# Reshaping a nanobody for a T9SS sorting domain protein

The target is a T9SS type A sorting domain-containing protein from Bacteroidota.

Target sequence, possibly a single domain: MYLDKESCHIHFGLGARQIQLYNLQGKVIREWLVPQGCIFMDVSLKNLPTGIYLFRVTENQGVKGMRVVKI

Starting nanobody, numbered sequentially rather than by an antibody scheme: QVQLQESGGGLVQAGGSLRLSCAAAGRTSSINNIGWFRQAPGKEREFVGTMFFGSGNIYYADSVKGRFIISRDNAKNTVYLQMNSLKPEDTAVYYCAANVDDYRTGRSGYYWGQGTQVTVSS

The predicted pose of the binder on its target:
């Protein structure tokens, strides 16, 4: 995962269905549906304050978390 | 608040080519990606491919990789699907869909076109 112009490139396994972005208070602040068959997705962090956020990727086999720092 | 309109569908012989267009209108600057999906009668809708606007990356389903090409004309807010080496199993209604960010609410929305029929005869 890396940032490019406030875009975040996220890799995940087959079967991913949803990506959610949480702030540190546990609030879902953005969410995206993942098209069936995609193993990566570019998502925008535009207009978010600088800070630490958590991605949650819901997959067929479970849930994965990834921390991101927006500068 | 994005409107999508597909065009370019039709009848074509196996082995032929068609180019579909997806014209986007409205708040197009908030589009994260535009993708192509297809649905044959009695089957589930199938992912075909998508273009991510921020990175420019393009991803294809395995079933079309090497035959279909997604491109974009930024001046016209139009995404194209060039379909080459068409097979009868590519027969379907093709839809474009945009994942659009709403920065006021923090929620993304999906907007779908009406669909265009592609029929590939053997």
């Amino acid at each position: 995962m890396y940032l490019d112009k406030e875009s975040c490139h996220i890799h995940f396994g087959l079967g991913a269905r949803q990506i959610q972005l949480y702030n540190l208070q546990g609030k879902v602040i953005r969410e995206w549906l993942v098209p069936q068959g995609c193993i990566f997705m570019d998502v925008s962090l535009k207009n978010l304050p600088t800070g630490i956020y958590l991605f949650r990727v819901t997959e067929n086999q479970g849930v994965k978390g990834m921390r991101v720092v927006k500068i | 608040q994005v409107q999508l309109q597909e065009s370019g569908g039709g009848l074509v012989q196996a082995g032929g080519s068609l180019r579909l267009s997806c014209a986007a209108a409205g708040r197009t600057s908030s589009i994260n990606n535009i993708g192509w999906f297809r649905q044959a009668p009695g089957k589930e809708r199938e992912f075909v491919g998508t273009m991510f606007f921020g990175s420019g990356n393009i991803y294809y389903a395995d079933s079309v990789k090497g035959r279909f090409i997604i491109s974009r004309d930024n001046a016209k807010n139009t995404v194209y699907l060039q379909m080459n080496s068409l097979k009868p199993e590519d027969t379907a209604v093709y839809y474009c869909a945009a994942n659009v960010d709403d920065y006021r609410t923090g929620r993304s929305g999906y907007y779908w076109g009406q669909g265009t029929q592609v029929t590939v005869s053997s």

Every structure and every effect on binding described here is predicted by computation, not measured.

## Across the three binding loops

Step 1. What do the binder mutations S55T, N99D and Y110F do together? The starting design has no reliable docking position, so the old residues have no contacts to assign.

Result: The variant ranks worse. It also lacks a defined pose, so contacts cannot explain why. The start remains the reference, the best design so far, on which each step builds.

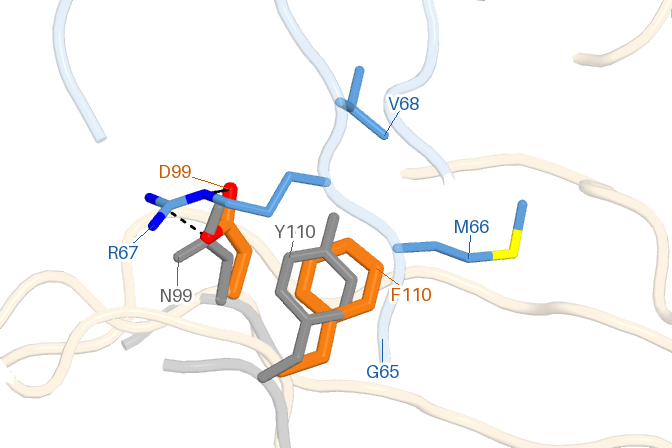
Y110F and N99D near target Gly65 to Val68, with the old binder overlaid on the new pose (old side chains gray, new ones orange, target residues blue). Here and below, any dashes link polar atoms that lie close in one sampled model; the text goes by what most predictions agree on, which may be fewer bonds.

Step 2. What about N32D in CDR1 with G106R and Y110F in CDR3, again with no known contacts?

Result: Predicted affinity falls, and the binder's placement stays uncertain.

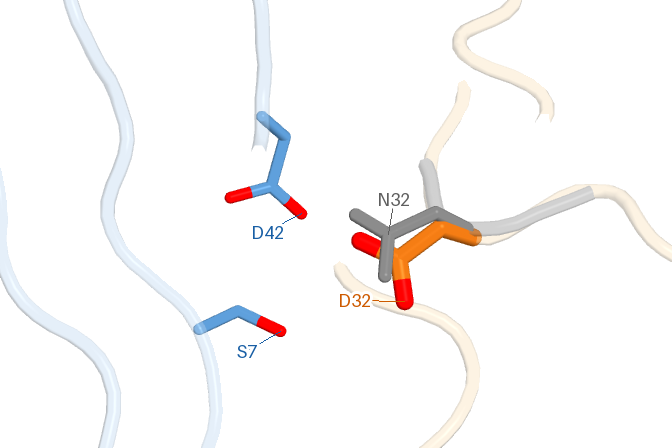
N32D near target Ser7 and Asp42, with the old binder overlaid on the new pose.

Step 3. How does the unplaced binder respond to N33F in CDR1 and Y103H in CDR3?

Result: The pair is predicted to be deleterious, with no dependable structure to suggest a cause.

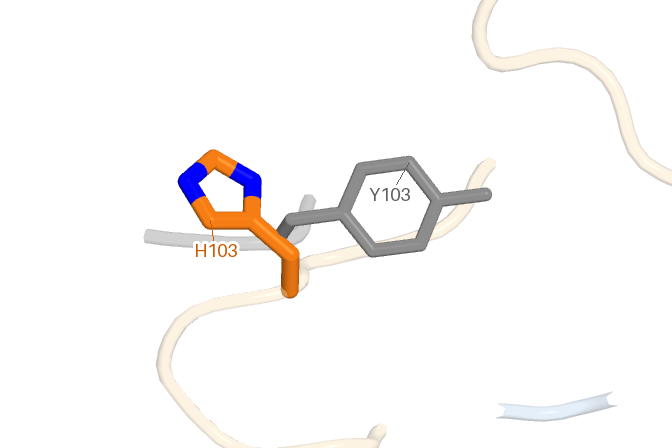
Y103H, with the old binder overlaid on the new pose and no target residue close enough to draw.

Step 4. What happens when D101R alone reverses a charge in CDR3?

Result: Predicted binding is reduced. Neither version docks convincingly, so the reason is unknown.

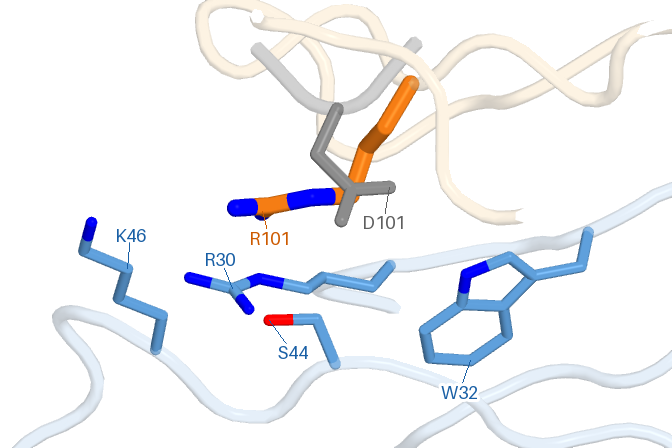
D101R with target Arg30, Trp32, Ser44 and Lys46.

Step 5. What comes of removing two large side chains, through Y59A in CDR2 and R107G in CDR3?

Result: The design ranks better and becomes the reference. A credible pose appears, with binder Ala59 against target Phe40, while binder Gly107 makes no consistent contact. Less bulk may let the binder approach the target, though neither mutation can be credited separately.

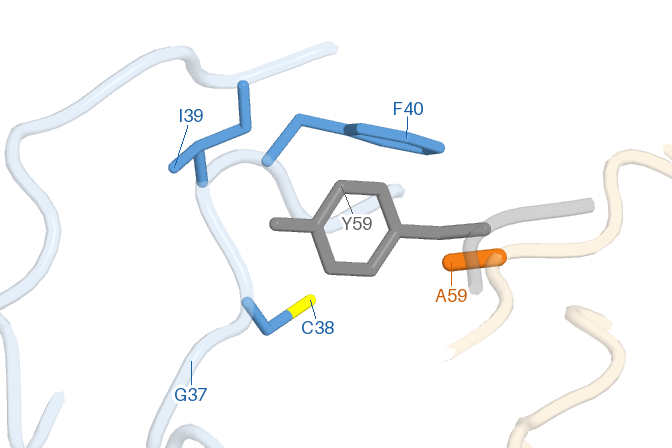
Y59A with target Gly37, Cys38, Ile39 and Phe40.

## Along the target's strands

Step 6. What is the effect of N33D with Y110F? Binder Asn33 grazes target Met41, and binder Tyr110 rests on target Leu33.

Result: Predicted affinity rises, and both mutations are carried forward. The new residues keep those contacts, although binder Tyr103 loses its packing against target Ile29. Phenylalanine may suit the nonpolar leucine, but Y110F also appeared in steps 1 and 2 and is never tested alone.

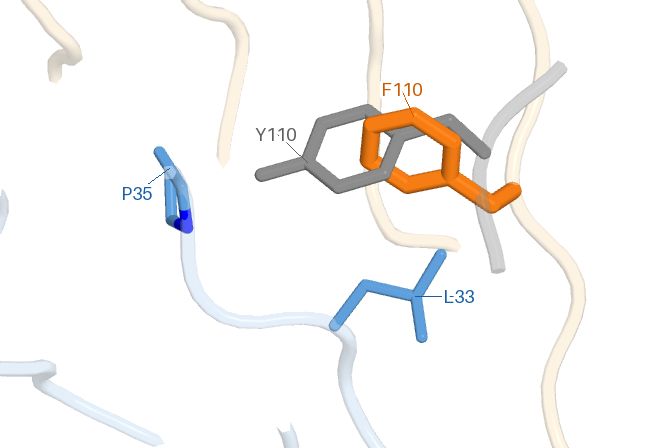
Y110F with target Leu33 and Pro35.

Step 7. How do three new charges, N32D, Y103D and G106R, fare? Binder Asn32 lies against target Trp32 and hydrogen bonds to the backbone of target Asp42 and Ser44. Binder Tyr103 hydrogen bonds to target Asn47, and binder Gly106 skims target Val28, Ile29 and Arg30.

Result: Predicted affinity falls sharply, and the pose is no longer dependable. Aspartate lacks asparagine's hydrogen bond donor, which could break a link to the target backbone, but the other mutations may contribute.

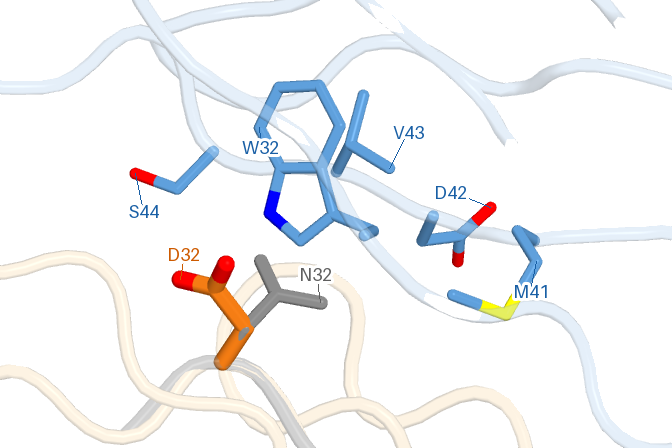
N32D overlaid on the reference pose, with target Trp32 and Met41 to Ser44.

Step 8. What do D33I and F52M change? Binder Asp33 only brushes target Met41, whereas binder Phe52 lies across target Phe40, Met41 and Asp42.

Result: The variant ranks far worse and cannot be placed reliably. Flexible methionine may cover this strand less well than a flat ring, though the new isoleucine could also be responsible.

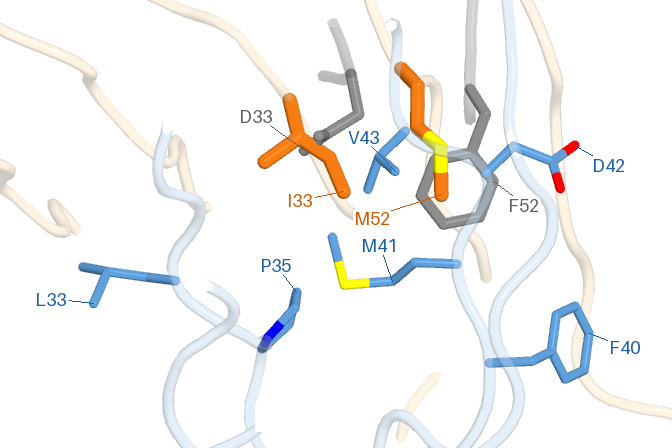
F52M and D33I with target Leu33, Pro35 and Phe40 to Val43.

Step 9. And F52I with I58R? This replaces the same ring, along with binder Ile58, which lightly touches target Phe40.

Result: These mutations are expected to reduce affinity greatly, and no clear pose remains. Branched isoleucine may be a poor match for the ring's footprint, but its effect is mixed with that of the added charge.

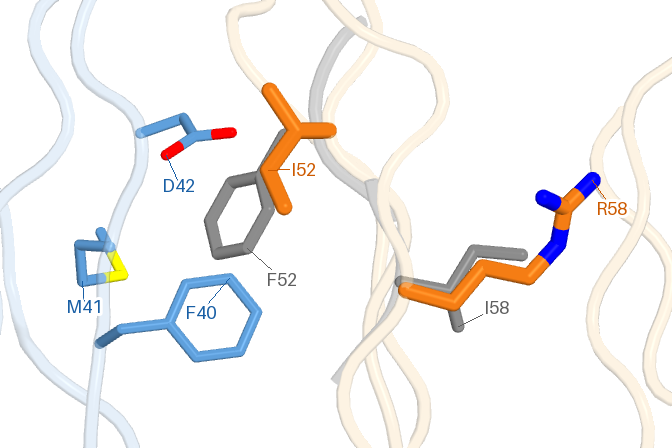
F52I and I58R overlaid on the reference pose, with target Phe40, Met41 and Asp42.

## Around target Ser7 and Asp42

Step 10. What does G54L do in CDR2, where binder Gly54 just reaches target Ser7?

Result: Predicted binding is improved, and Leu54 joins the reference. It packs against target Glu6 and Ser7, probably burying surface that glycine leaves open. Even polar residues offer carbon atoms for a leucine to rest on.

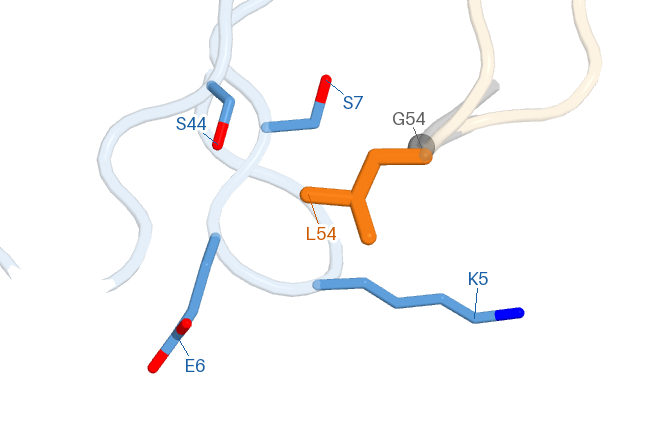
G54L with target Lys5, Glu6, Ser7 and Ser44.

Step 11. What follows from D33S and S55W? Binder Asp33 has its marginal contact with target Met41, while binder Ser55 packs against target Asp42 and hydrogen bonds to it.

Result: The pair is predicted to be strongly deleterious, leaving the docking unresolved. Tryptophan may be too large for a site where a small hydroxyl fits, although the loss of binder Asp33 may matter too.

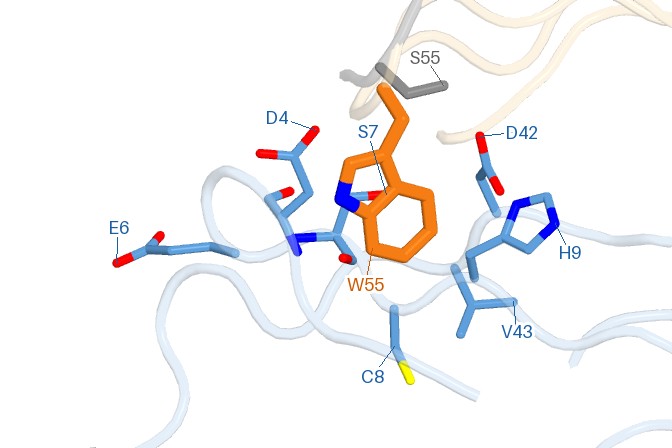
S55W overlaid on the reference pose, with target residues including Ser7, His9 and Asp42.

Step 12. How about D33G, F52N and S108V? Binder Asp33 grazes target Met41, binder Phe52 covers target Phe40 to Asp42, and binder Ser108 has no consistent partner.

Result: Predicted binding is greatly reduced, with no trustworthy pose. A small polar amide probably cannot replace the ring's packing, and glycine may loosen CDR1, but the three effects cannot be separated.

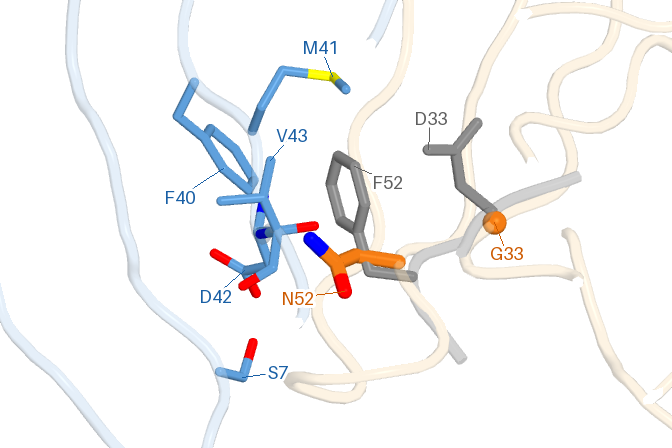
F52N and D33G overlaid on the reference pose, with target Ser7 and Phe40 to Val43.

## Around target Arg30, Trp32 and Leu33

Step 13. What does N32M do by itself? Binder Asn32 still touches target Trp32 and bonds to the backbone of target Asp42 and Ser44.

Result: Predicted affinity falls steeply, and this one mutation is enough to unsettle the pose. Methionine can pack but cannot reproduce the amide's hydrogen bonds, suggesting that those bonds anchor CDR1.

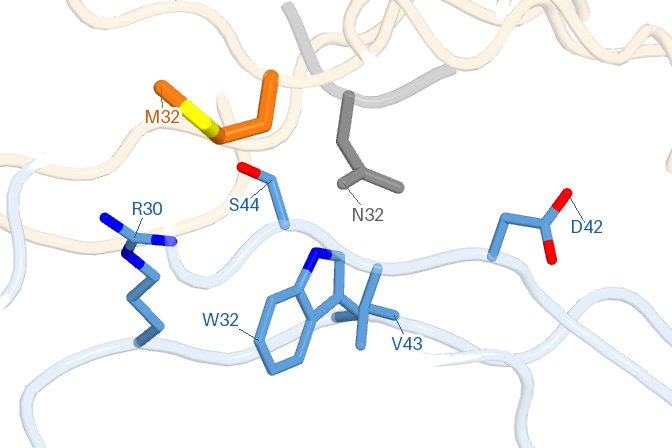
N32M with target Arg30, Trp32 and Asp42 to Ser44.

Step 14. What happens with N99R and Y103F? Binder Asn99 sits against target Trp32 and hydrogen bonds to the backbone of target Leu33. Binder Tyr103 now packs against target Arg30 and Asn47, hydrogen bonding to the latter.

Result: This design ranks far worse and has no settled placement. Either change could remove a hydrogen bond, since arginine is much longer than asparagine and phenylalanine lacks tyrosine's hydroxyl.

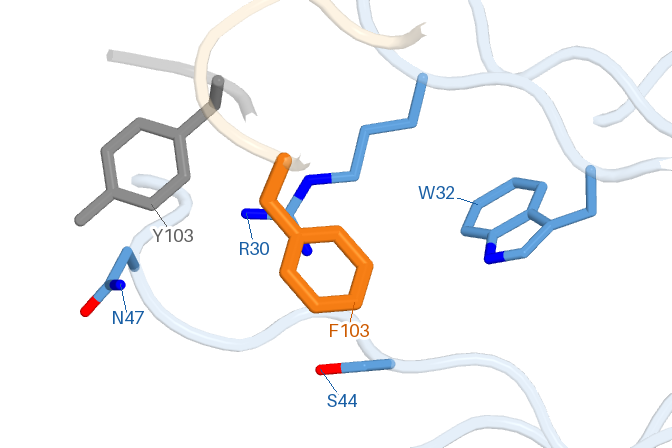
Y103F with target Arg30, Trp32, Ser44 and Asn47.

Step 15. What of N32I, F52Y and D101E? They alter the binder's backbone-bonding Asn32, its Phe52 over target Phe40 to Asp42, and its Asp101, which leans on target Arg30.

Result: The trio is expected to reduce affinity substantially, and the pose becomes uncertain. Given step 13, losing the amide could be enough, so this says little about the two conservative swaps.

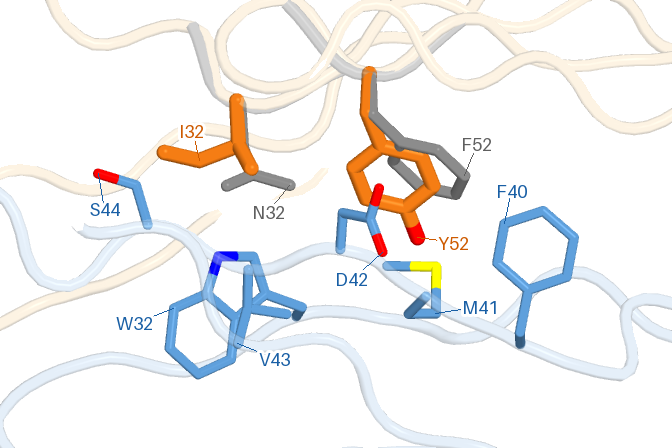
F52Y and N32I overlaid on the reference pose, with target Trp32 and Phe40 to Ser44.

Step 16. What does F110D do where binder Phe110 meets target Leu33?

Result: The mutation is predicted to be highly deleterious, and no reliable pose survives. It likely trades a hydrophobic contact for a charge that is costly to bury beside leucine. Both tyrosine and phenylalanine supply that contact.

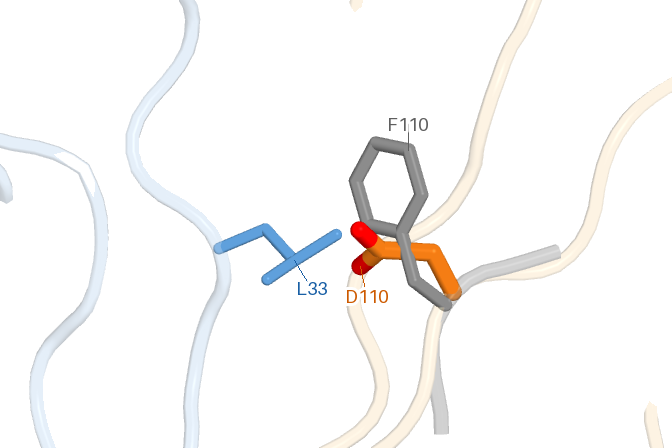
F110D overlaid on the reference pose, with target Leu33.

## The Tyr2 and His9 patch and the strands beyond

Step 17. How do S29F, N57R and D101R fare together? Binder Ser29 has no stable contact, binder Asn57 hydrogen bonds to target Asp42, and binder Asp101 rests against target Arg30.

Result: The combination is expected to enhance affinity and becomes the reference. Binder Arg57 forms a salt bridge with target Asp42, hydrogen bonds to target Tyr2 and His9, and packs against target His9, Phe40 and Asp42. Binder Asn32 also gains a hydrogen bond to target Trp32.

The Arg57 network is a plausible explanation, though no variant isolates it. Binder Phe29 finds no steady partner, and binder Arg101 packs against target Arg30 despite their like charges. D101R alone ranked worse in step 4, on a different background, so it may simply be a passenger.

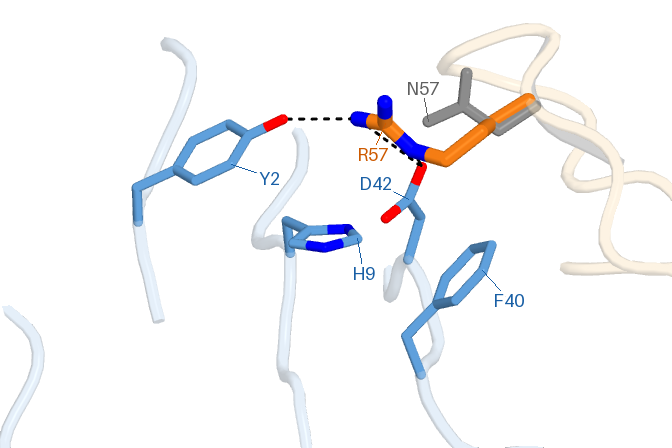
N57R with target Tyr2, His9, Phe40 and Asp42.

Step 18. What is the effect of R57V and N99F? Binder Arg57 makes the network just described, and binder Asn99 contacts target Trp32 and bonds to the backbone of target Leu33.

Result: Predicted binding is sharply reduced, and the binder has no clear position. Neither nonpolar side chain can make the old hydrogen bonds, which probably explains the loss without showing which site matters more.

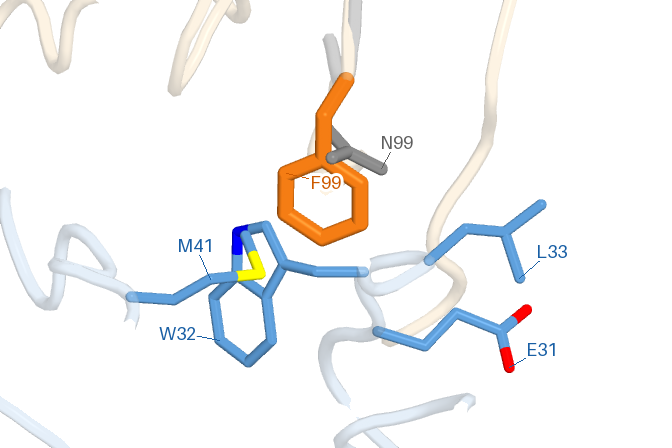
N99F overlaid on the reference pose, with target Glu31, Trp32, Leu33 and Met41.

## The whole interface

The best design is the one from step 17, carrying S29F, N33D, G54L, N57R, Y59A, D101R, R107G and Y110F. It ranks far better than the start, and its interface is predicted with moderate confidence.

Final sequence: QVQLQESGGGLVQAGGSLRLSCAAAGRTFSINDIGWFRQAPGKEREFVGTMFFLSGRIAYADSVKGRFIISRDNAKNTVYLQMNSLKPEDTAVYYCAANVRDYRTGGSGFYWGQGTQVTVSS

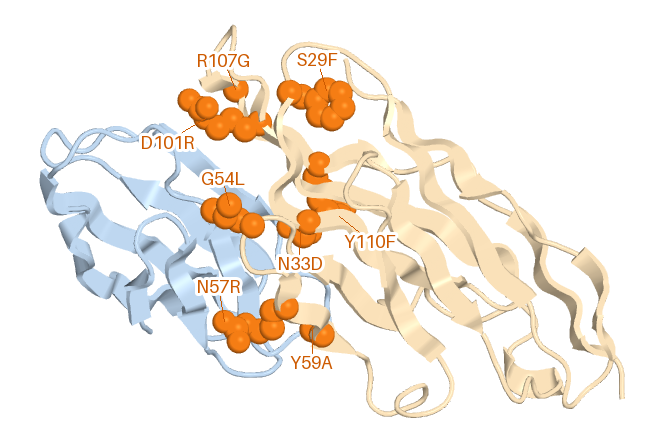
The final complex, with the target pale blue, the binder pale orange and side chains that differ from the start as orange spheres.

The predictions favor a binder that grips two target stretches, Arg30 to Leu33 and Phe40 to Ser44. Short amides at binder positions 32 and 99 hydrogen bond to the target backbone while packing on target Trp32, with the clearest evidence for Asn32. In the final model, binder Ser108 adds a backbone bond to target Glu31.

For packing, they favor binder Phe52 over target Phe40 to Asp42, an aromatic ring at binder position 110 against target Leu33, and binder Leu54 against target Glu6 and Ser7. The binder's small Ala59 fits beside target Phe40. Its framework residues Phe37 and Phe47, never varied, both meet target Pro35.

Around target Asp42, the favored partners are hydrogen bond donors: the binder's compact Ser55 and its long, positive Arg57, which also reaches target Tyr2 and His9.

The predictions argue most directly against replacing the binder's amide at 32 with a nonpolar chain, or its ring at 110 with an acid. Combined mutations also caution against losing Phe52, adding bulk at 55 or 99, and making 57 nonpolar.